# Side-chain substitutions in a minibinder against a DUF6378 domain-containing protein

The target is a DUF6378 domain-containing protein.

Target sequence: MNDREKCLREACEIVNGARNQAYGNVEDNFDRIASLWSIYLDTAVTPIDVAMMMVLLKAARVSTGGVSHYDNYVDVAGYAACAYEITKEWNGESDESNRENLVRAN

Starting binder sequence: MDRLKKEMKKMSKEEAKEVMEAISEMVSEMEEAIKESDKSNGDLSETLKEFLEFMIEMFKEQLELFKEVLGE

Predicted complex (target, then binder):
């Protein structure tokens, strides 16, 4: 398995909640964060924009923490995958119909 | 800020706590990027640093508003 494939496999594990609880918590709240951000900035901010902001933050961490902090690259891929999924859901093109059966605890 | 509090009050206590945790994590990531940049190994541009500082300020204000809404 080459290093590109390893990076993408690690991102897959993270987006499925296997390795980073705080990462999953941010993803779970993109829509709420976007709503608050829209009000603060008085302009439309989408959950996709929040996900892409996390991509930019991780890219900044690469610049500031050195190019050998490999977790930053993994996180870029993970947040981009979140944005991809949100975009497909918004367009009605997602396999999200299987997730709509999630039980609401409220 | 009245609009922001109104939006926060739409959330349950559990939802608000989850959002506060998410925002705290985002602040931590931004503060680490700035700290790393202030060391000799970082290359964060002055413009990008100013943007991150703005985002940190914004999120910290939101965290304080959440505490006010939740704790009275």
């Amino acid at each position: 398995m080459n290093d590109r494939e390893k990076c993408l496999r690690e991102a897959c594990e993270i987006v499925n909640g296997a390795r980073n609880q705080a990462y999953g918590n941010v993803e779970d709240n993109f829509d709420r964060i976007a709503s608050l951000w829209s009000i603060y900035l008085d302009t439309a901010v989408t959950p996709i924009d929040v996900a892409m902001m996390m991509v930019l933050l991780k890219a900044a961490r690469v610049s500031t923490g050195g190019v050998s902090h490999y977790d930053n690259y993994v996180d870029v891929a993970g947040y981009a995958a979140c944005a991809y999924e949100i975009t497909k859901e918004w367009n009605g093109e997602s396999d999200e119909s299987n997730r709509e059966n999630l039980v609401r605890a409220n | 800020m009245d609009r922001l509090k109104k939006e926060m009050k739409k959330m349950s206590k559990e939802e608000a706590k989850e959002v506060m945790e998410a925002i705290s994590e985002m602040v931590s990531e931004m503060e680490e990027a700035i700290k790393e940049s202030d060391k000799s190994n970082g290359d964060l541009s002055e413009t990008l640093k100013e943007f991150l500082e703005f985002m940190i300020e914004m999120f910290k204000e939101q965290l304080e508003l959440f505490k006010e809404v939740l704790g009275e």

All structures and effects described here are predicted, and none has been measured.

## Trial 1: E32D, N41H, F51T, E61V

The binder's Glu32 (helix 2) lies against target Arg61, while its loop residue Asn41 has no stable partner. In binder helix 3, Phe51 touches target Met53 and Glu61 hydrogen-bonds to target Tyr40.

Introduced into the binder, these substitutions give a predicted affinity that is about the same, and the parent sequence stays. Asp32 forms a salt bridge with target Arg61, His41 stays free, and Thr51 and Val61 lose contact. Gains and losses may cancel.

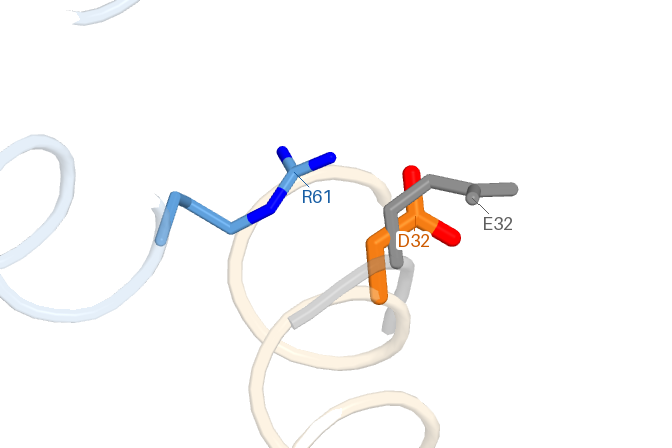
E32D beside target Arg61, with the old side chain gray, the new one orange and target residues blue. Only one of the repeated predictions is pictured each time, with dashes for its possible hydrogen bonds; the text follows the consensus of the predictions, so the two can differ.

## Trial 2: R3Q, L4N, E15W, G42I

In binder helix 1, Arg3 and Leu4 cover target Ile39, with Arg3 also pairing with target Asp42 and Leu4 touching target Leu36. The binder's Glu15 (helix 2) forms a salt bridge with target Arg32, and its Gly42 (loop) has no lasting contact.

Taken together, the substitutions appear to disfavor predicted binding strongly and are discarded. The variant cannot be placed reliably on the target. Removing two ion pairs and a nonpolar contact is a plausible cause.

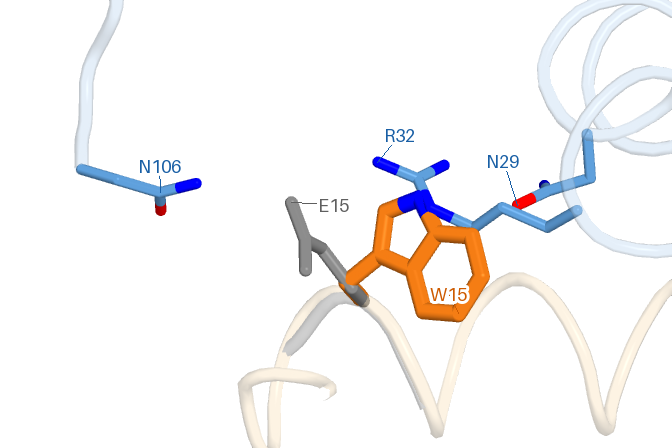
E15W, overlaid on the parent's pose, with target Asn29, Arg32 and Asn106.

## Trial 3: E15Y, E29F, F54L, M58L

In binder helix 2, Glu15 pairs with target Arg32, and Glu29 with target Lys58 and Arg61. In helix 3, Phe54 touches target Leu41, and Met58 touches target Trp37, Tyr40 and Leu41.

Following these substitutions, the binder is predicted to bind far more weakly, so the parent sequence stands. Its position on the target is uncertain. Aromatic rings may be poor replacements for carboxylates facing these basic residues, though the two leucines could contribute.

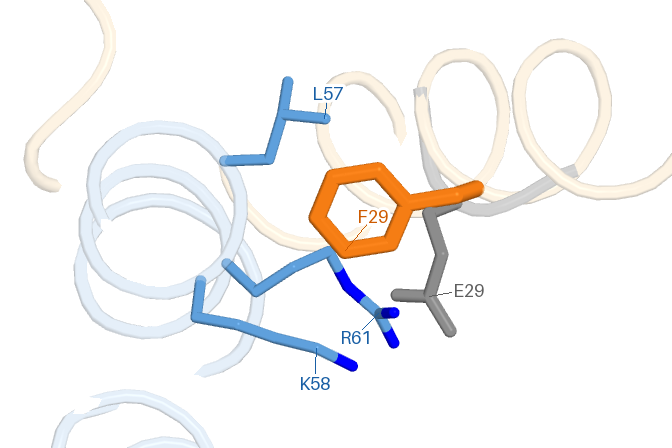
E29F, overlaid on the parent's pose, with target Leu57, Lys58 and Arg61.

## Trial 4: M11W, I23H

The binder's Met11, in the loop after helix 1, rests on target Arg32 and Leu36. Its Ile23 (helix 2) only grazes target Leu36.

The pair is a large predicted gain for binding, and the variant becomes the parent sequence. Trp11 offers a broader surface to the same two partners. His23 meets target Ile33 and hydrogen-bonds to target Trp37, probably satisfying the indole's polar group amid nonpolar neighbors. Either substitution, or both, may be responsible.

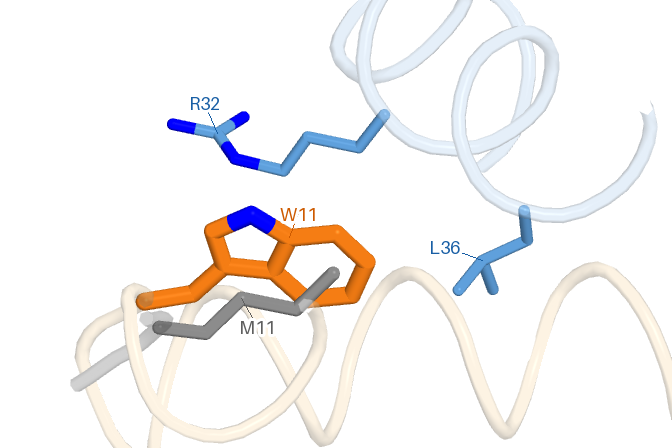
M11W with target Arg32 and Leu36.

## Trial 5: M8Q, A22I, D43E, F54Q

The binder's Met8 (helix 1) touches target Leu36, its Ala22 (helix 2) target Asn25 and Val26, and its Phe54 (helix 3) target Leu41. Binder Asp43 (loop) brushes target Ser63 and Thr64.

The predicted outcome is a large loss of binding, and the set is dropped. Both glutamines largely withdraw from their nonpolar partners, while Glu43 changes little. Ile22 additionally reaches target Asn29 and Ile33, but binder Glu18 and Glu21 lose target Asn25, suggesting that the extra bulk displaces its neighbors.

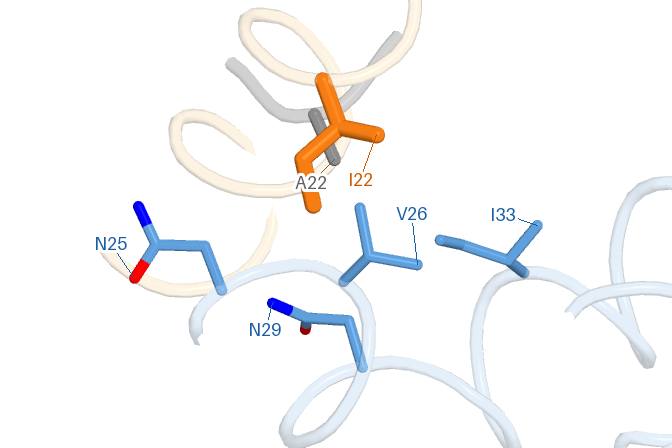
A22I with target Asn25, Val26, Asn29 and Ile33.

## Trial 6: R3N, E18D, E32R, F54L

The binder's Arg3 touches target Ile39, its Glu32 target Arg61, and its Phe54 target Leu41. Binder Glu18 (helix 2) lies on target Asn25 and hydrogen-bonds to target Asn29, close to the like-charged Asp28.

Introduced together, the substitutions give a predicted affinity that is compromised, and they are not kept. The shorter Asn3, Asp18 and Leu54 make little or no contact, and binder Arg32 brings a positive charge near target Arg61. Both lost reach and repulsion probably count.

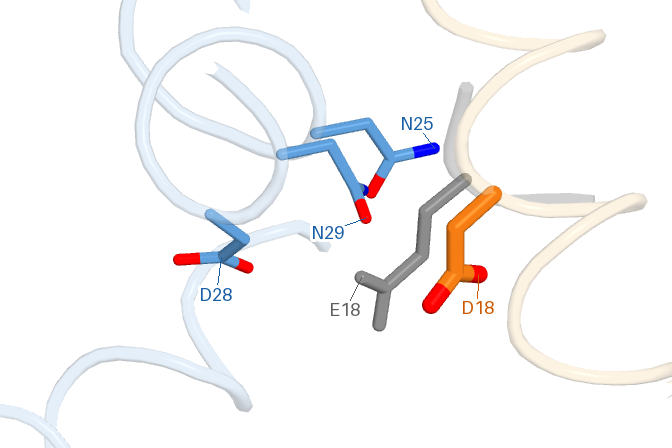
E18D with target Asn25, Asp28 and Asn29.

## Trial 7: E18N, M58L

The binder's Glu18 engages target Asn25 and Asn29, while its Met58 spans target Trp37, Tyr40 and Leu41.

Taken as a pair, the substitutions appear to disfavor predicted binding, leaving the parent sequence unchanged. Asn18 removes the charge near target Asp28 but scarcely reaches either asparagine. Leu58 retains only target Tyr40, and binder Phe54 loses target Leu41. Side-chain length may matter at both sites.

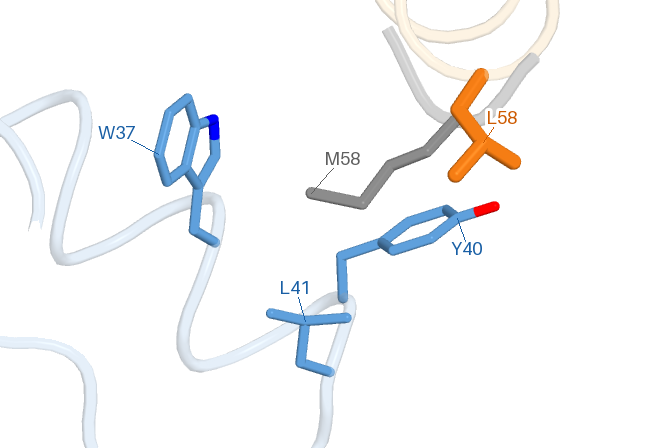
M58L with target Trp37, Tyr40 and Leu41.

## Trial 8: E36N, N41K, L52F, Q62I

The binder's Glu36 (helix 2) pairs with target Arg61 and hydrogen-bonds to target Thr64. Binder Asn41 and Leu52 (helix 3) lack stable partners, and Gln62 (helix 3) skims target Leu36, Trp37 and Tyr40.

Following these substitutions, the binder is expected to bind more strongly, and all four are carried forward. Phe52 reaches target Leu57 and Ala60, plausibly burying more nonpolar surface. Asn36 hydrogen-bonds to the backbone of target Thr64, and binder Glu32 now pairs with target Arg61. Lys41 and Ile62 add little direct contact.

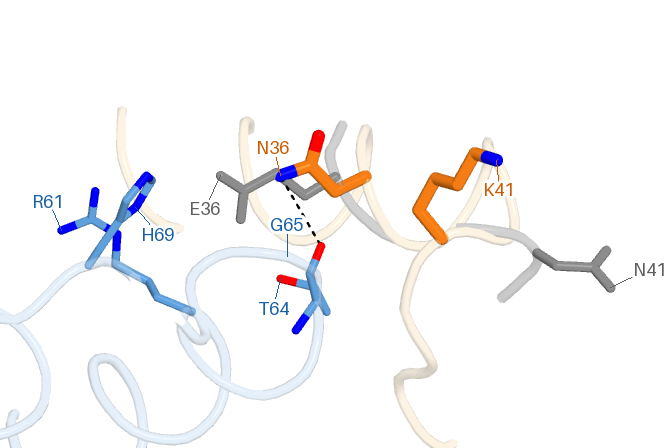
E36N and N41K with target Arg61, Thr64, Gly65 and His69.

## Trial 9: M1A, G42H, L44I, E61R

The binder's N-terminal Met1 touches target Tyr40, to which binder Glu61 hydrogen-bonds. In the loop before helix 3, Gly42 grazes target Ser63 and Thr64, and Leu44 rests on target Ala60 and Thr64.

This set is a large predicted loss for binding and is discarded. Ala1, His42 and Ile44 make no stable contact, and binder Asp43 loses its backbone hydrogen bond to target Ser63, suggesting a distorted loop. Binder Arg61 touches target Tyr40 without hydrogen-bonding, although losing that bond was tolerated in trial 1.

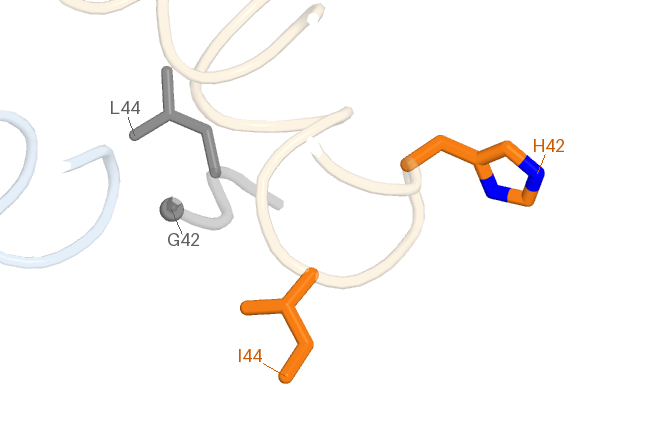
L44I and G42H, with the parent overlaid on the new pose and no target residue near enough to draw.

## Trial 10: M26W, S37D, G42F, F59I

In binder helix 2, Met26 touches target Trp37, Met54 and Leu57, and Ser37 grazes target Thr64. Binder Gly42 sits lightly against the same threonine, and Phe59 (helix 3) rests on target Trp37.

The computed outcome is a large loss of binding, so the parent sequence remains. Trp26 gains target Ile33 but loses Leu57, as does binder Met30, so the ring may fit poorly. Asp37 reaches target Thr64, while Phe42 and Ile59 make no lasting contact. The loop's bond to target Ser63 again disappears.

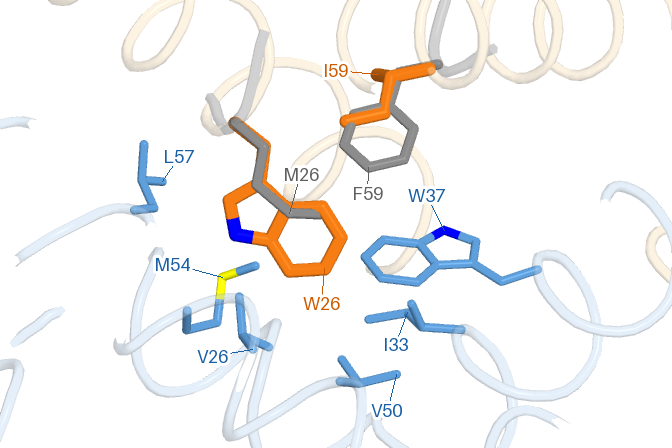
M26W and F59I with target Val26, Ile33, Trp37, Val50, Met54 and Leu57.

## Trial 11: E7R, E29Q

The binder's Glu7 (helix 1) lies across target Ser35, Leu36 and Ile39. Its Glu29 touches target Leu57 and forms salt bridges with target Lys58 and Arg61.

Introduced into the binder, the pair gives a predicted affinity that is improved, establishing a new parent sequence. Arg7 keeps the nonpolar contacts and hydrogen-bonds to target Ser35 and the backbone of target Asn106, probably helped by its length and multiple donors. Gln29 hydrogen-bonds to both basic residues, so a charge seems unnecessary there.

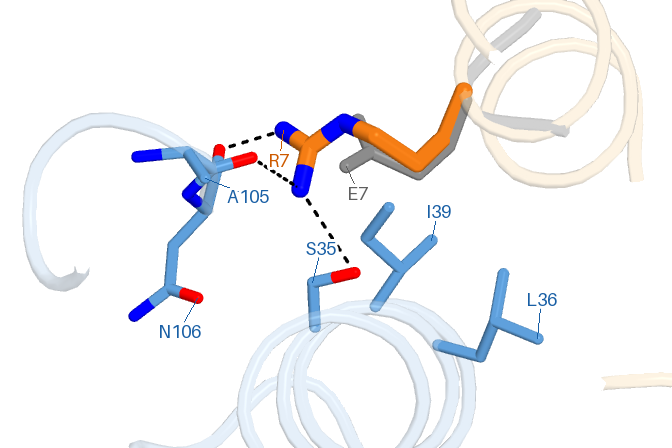
E7R with target Ser35, Leu36, Ile39, Ala105 and Asn106.

## Trial 12: R7E, W11M, E15Q, E18S

The binder's Arg7 bonds to target Ser35 and Asn106, and its Trp11 covers target Arg32 and Leu36. Binder Glu15 pairs with target Arg32, and Glu18 engages target Asn25 and Asn29.

Taken together, these substitutions appear to disfavor predicted binding strongly and are dropped. Glu7 loses the hydrogen bonds, Met11 offers less surface, and Gln15 cannot form the salt bridge. Ser18 hydrogen-bonds to both target asparagines, so the other three are likelier causes.

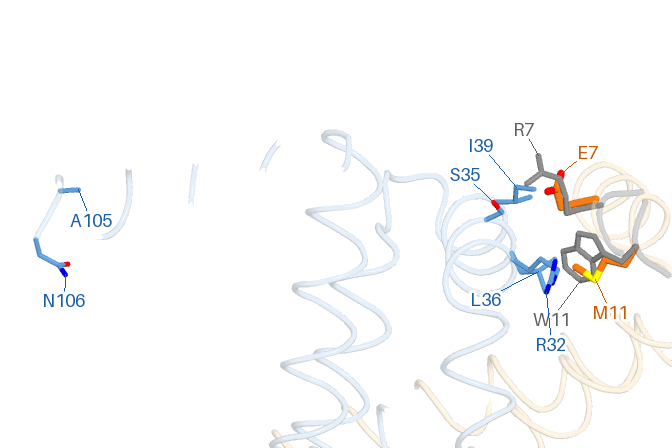
R7E and W11M with target Arg32, Ser35, Leu36, Ile39, Ala105 and Asn106.

## Trial 13: F52L, F66N

In binder helix 3, Phe52 covers target Leu56, Leu57 and Ala60, and Phe66 touches target Leu36.

Following both substitutions, the binder is predicted to bind more weakly, and the phenylalanines stay. Leu52 reaches only target Ala60, and Asn66 loses contact. Reduced nonpolar burial is the likely reason, consistent with trial 8.

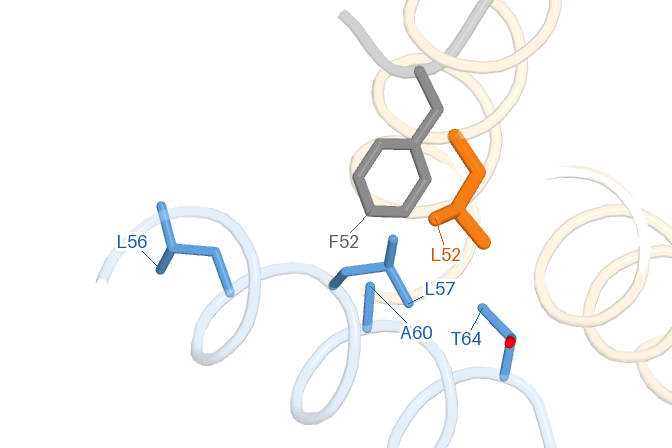
F52L with target Leu56, Leu57, Ala60 and Thr64.

## Trial 14: E21Q, F59L

The binder's Glu21 (helix 2) hydrogen-bonds to target Gln21 and Asn25, and its Phe59 rests on target Trp37.

The pair is predicted to be roughly binding-neutral and is not adopted. The binder's new glutamine keeps both hydrogen bonds, which apparently need no charge. Leu59 still reaches target Trp37, unlike the β-branched isoleucine in trial 10.

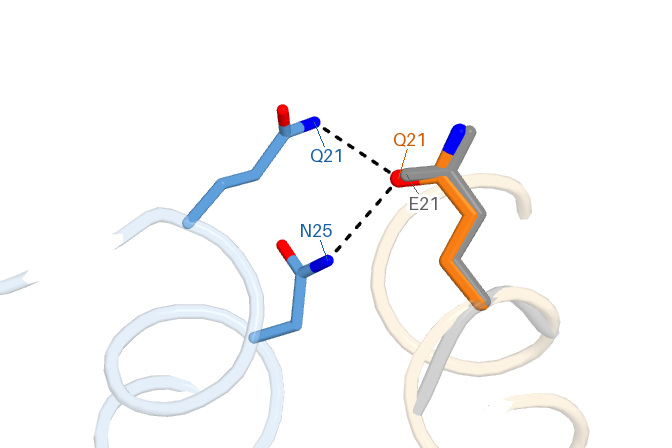
E21Q with target Gln21 and Asn25.

## Trial 15: M26F, L44F

The binder's Met26 touches target Trp37 and Met54, and its Leu44 touches target Ala60 and Thr64.

The predicted outcome is a loss of binding, so neither substitution is retained. Phe26 adds target Val26, but binder Met30 loses target Met53. Phe44 makes no stable contact, and binder Asp43 releases target Ser63 and Thr64. Both sites may depend more on shape than on bulk.

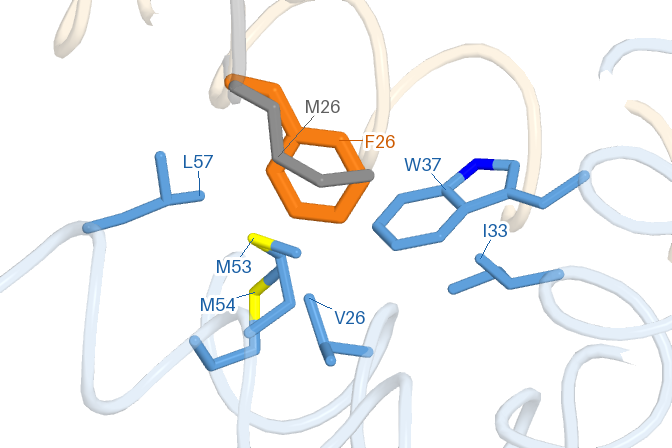
M26F with target Val26, Ile33, Trp37, Met53, Met54 and Leu57.

## Trial 16: E25K, F51R

The binder's Glu25 (helix 2) lies against target Ala22, and its Phe51 against target Leu56.

Introduced together, the substitutions give a predicted affinity that is compromised, and the parent sequence stands. Lys25 only brushes target Gln21, and Arg51 has no stable partner. Since an earlier binder tolerated threonine at 51, added positive charge near the target's basic residues may matter more than the missing ring.

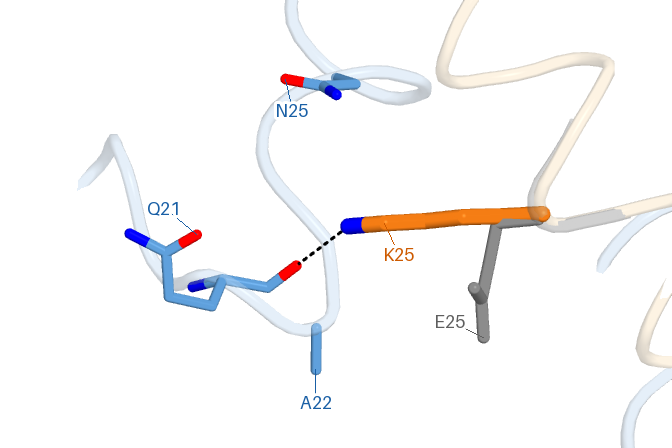
E25K with target Gln21, Ala22 and Asn25.

## What the predictions favor

The best design comes from trial 11 and carries E7R, M11W, I23H, E29Q, E36N, N41K, L52F and Q62I. It is predicted to bind far better than the starting binder, with a confidently modelled interface.

Final binder sequence: MDRLKKRMKKWSKEEAKEVMEAHSEMVSQMEEAIKNSDKSKGDLSETLKEFFEFMIEMFKEILELFKEVLGE

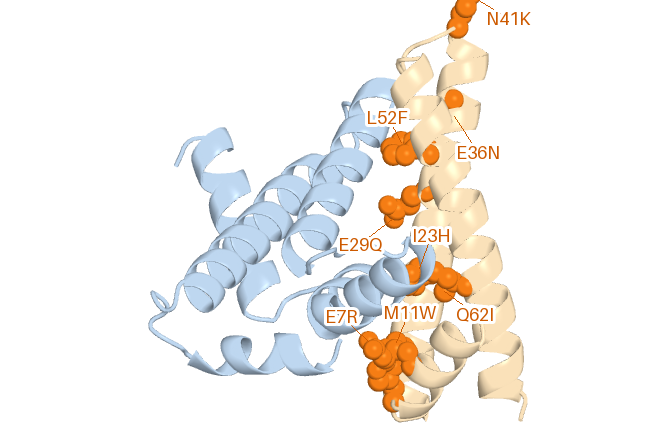
The final complex, with the target pale blue, the binder pale orange and side chains that differ from the start as orange spheres.

Because every trial combines substitutions, preferences at single positions are inferences. The predictions favor broad nonpolar coverage of two target patches. Around target Leu36, Trp37, Ile39, Tyr40 and Leu41, the binder supplies Leu4, Met8, Trp11, Phe54, Met58 and Phe66, with phenylalanine or leucine at 59. Against target Met53, Met54, Leu56, Leu57 and Ala60, it supplies flexible methionines at 26 and 30, leucine at 44 and an aromatic ring at 52.

The favored polar side chains are those that reach their partners: binder Arg7 for target Ser35 and Asn106, Glu15 for target Arg32, Glu18 for target Asn25 and Asn29, and His23 for target Trp37. Glutamate or glutamine serves at binder positions 21 and 29, and an acid at 32 complements target Arg61.

The predictions argue against aromatic rings at binder positions 15, 26 and 29, extra bulk at 22, shorter side chains at 18, 54 and 58, and positive charge facing target Arg61. They also favor preserving binder Gly42 and Leu44, whose loop holds target Ser63 and Thr64.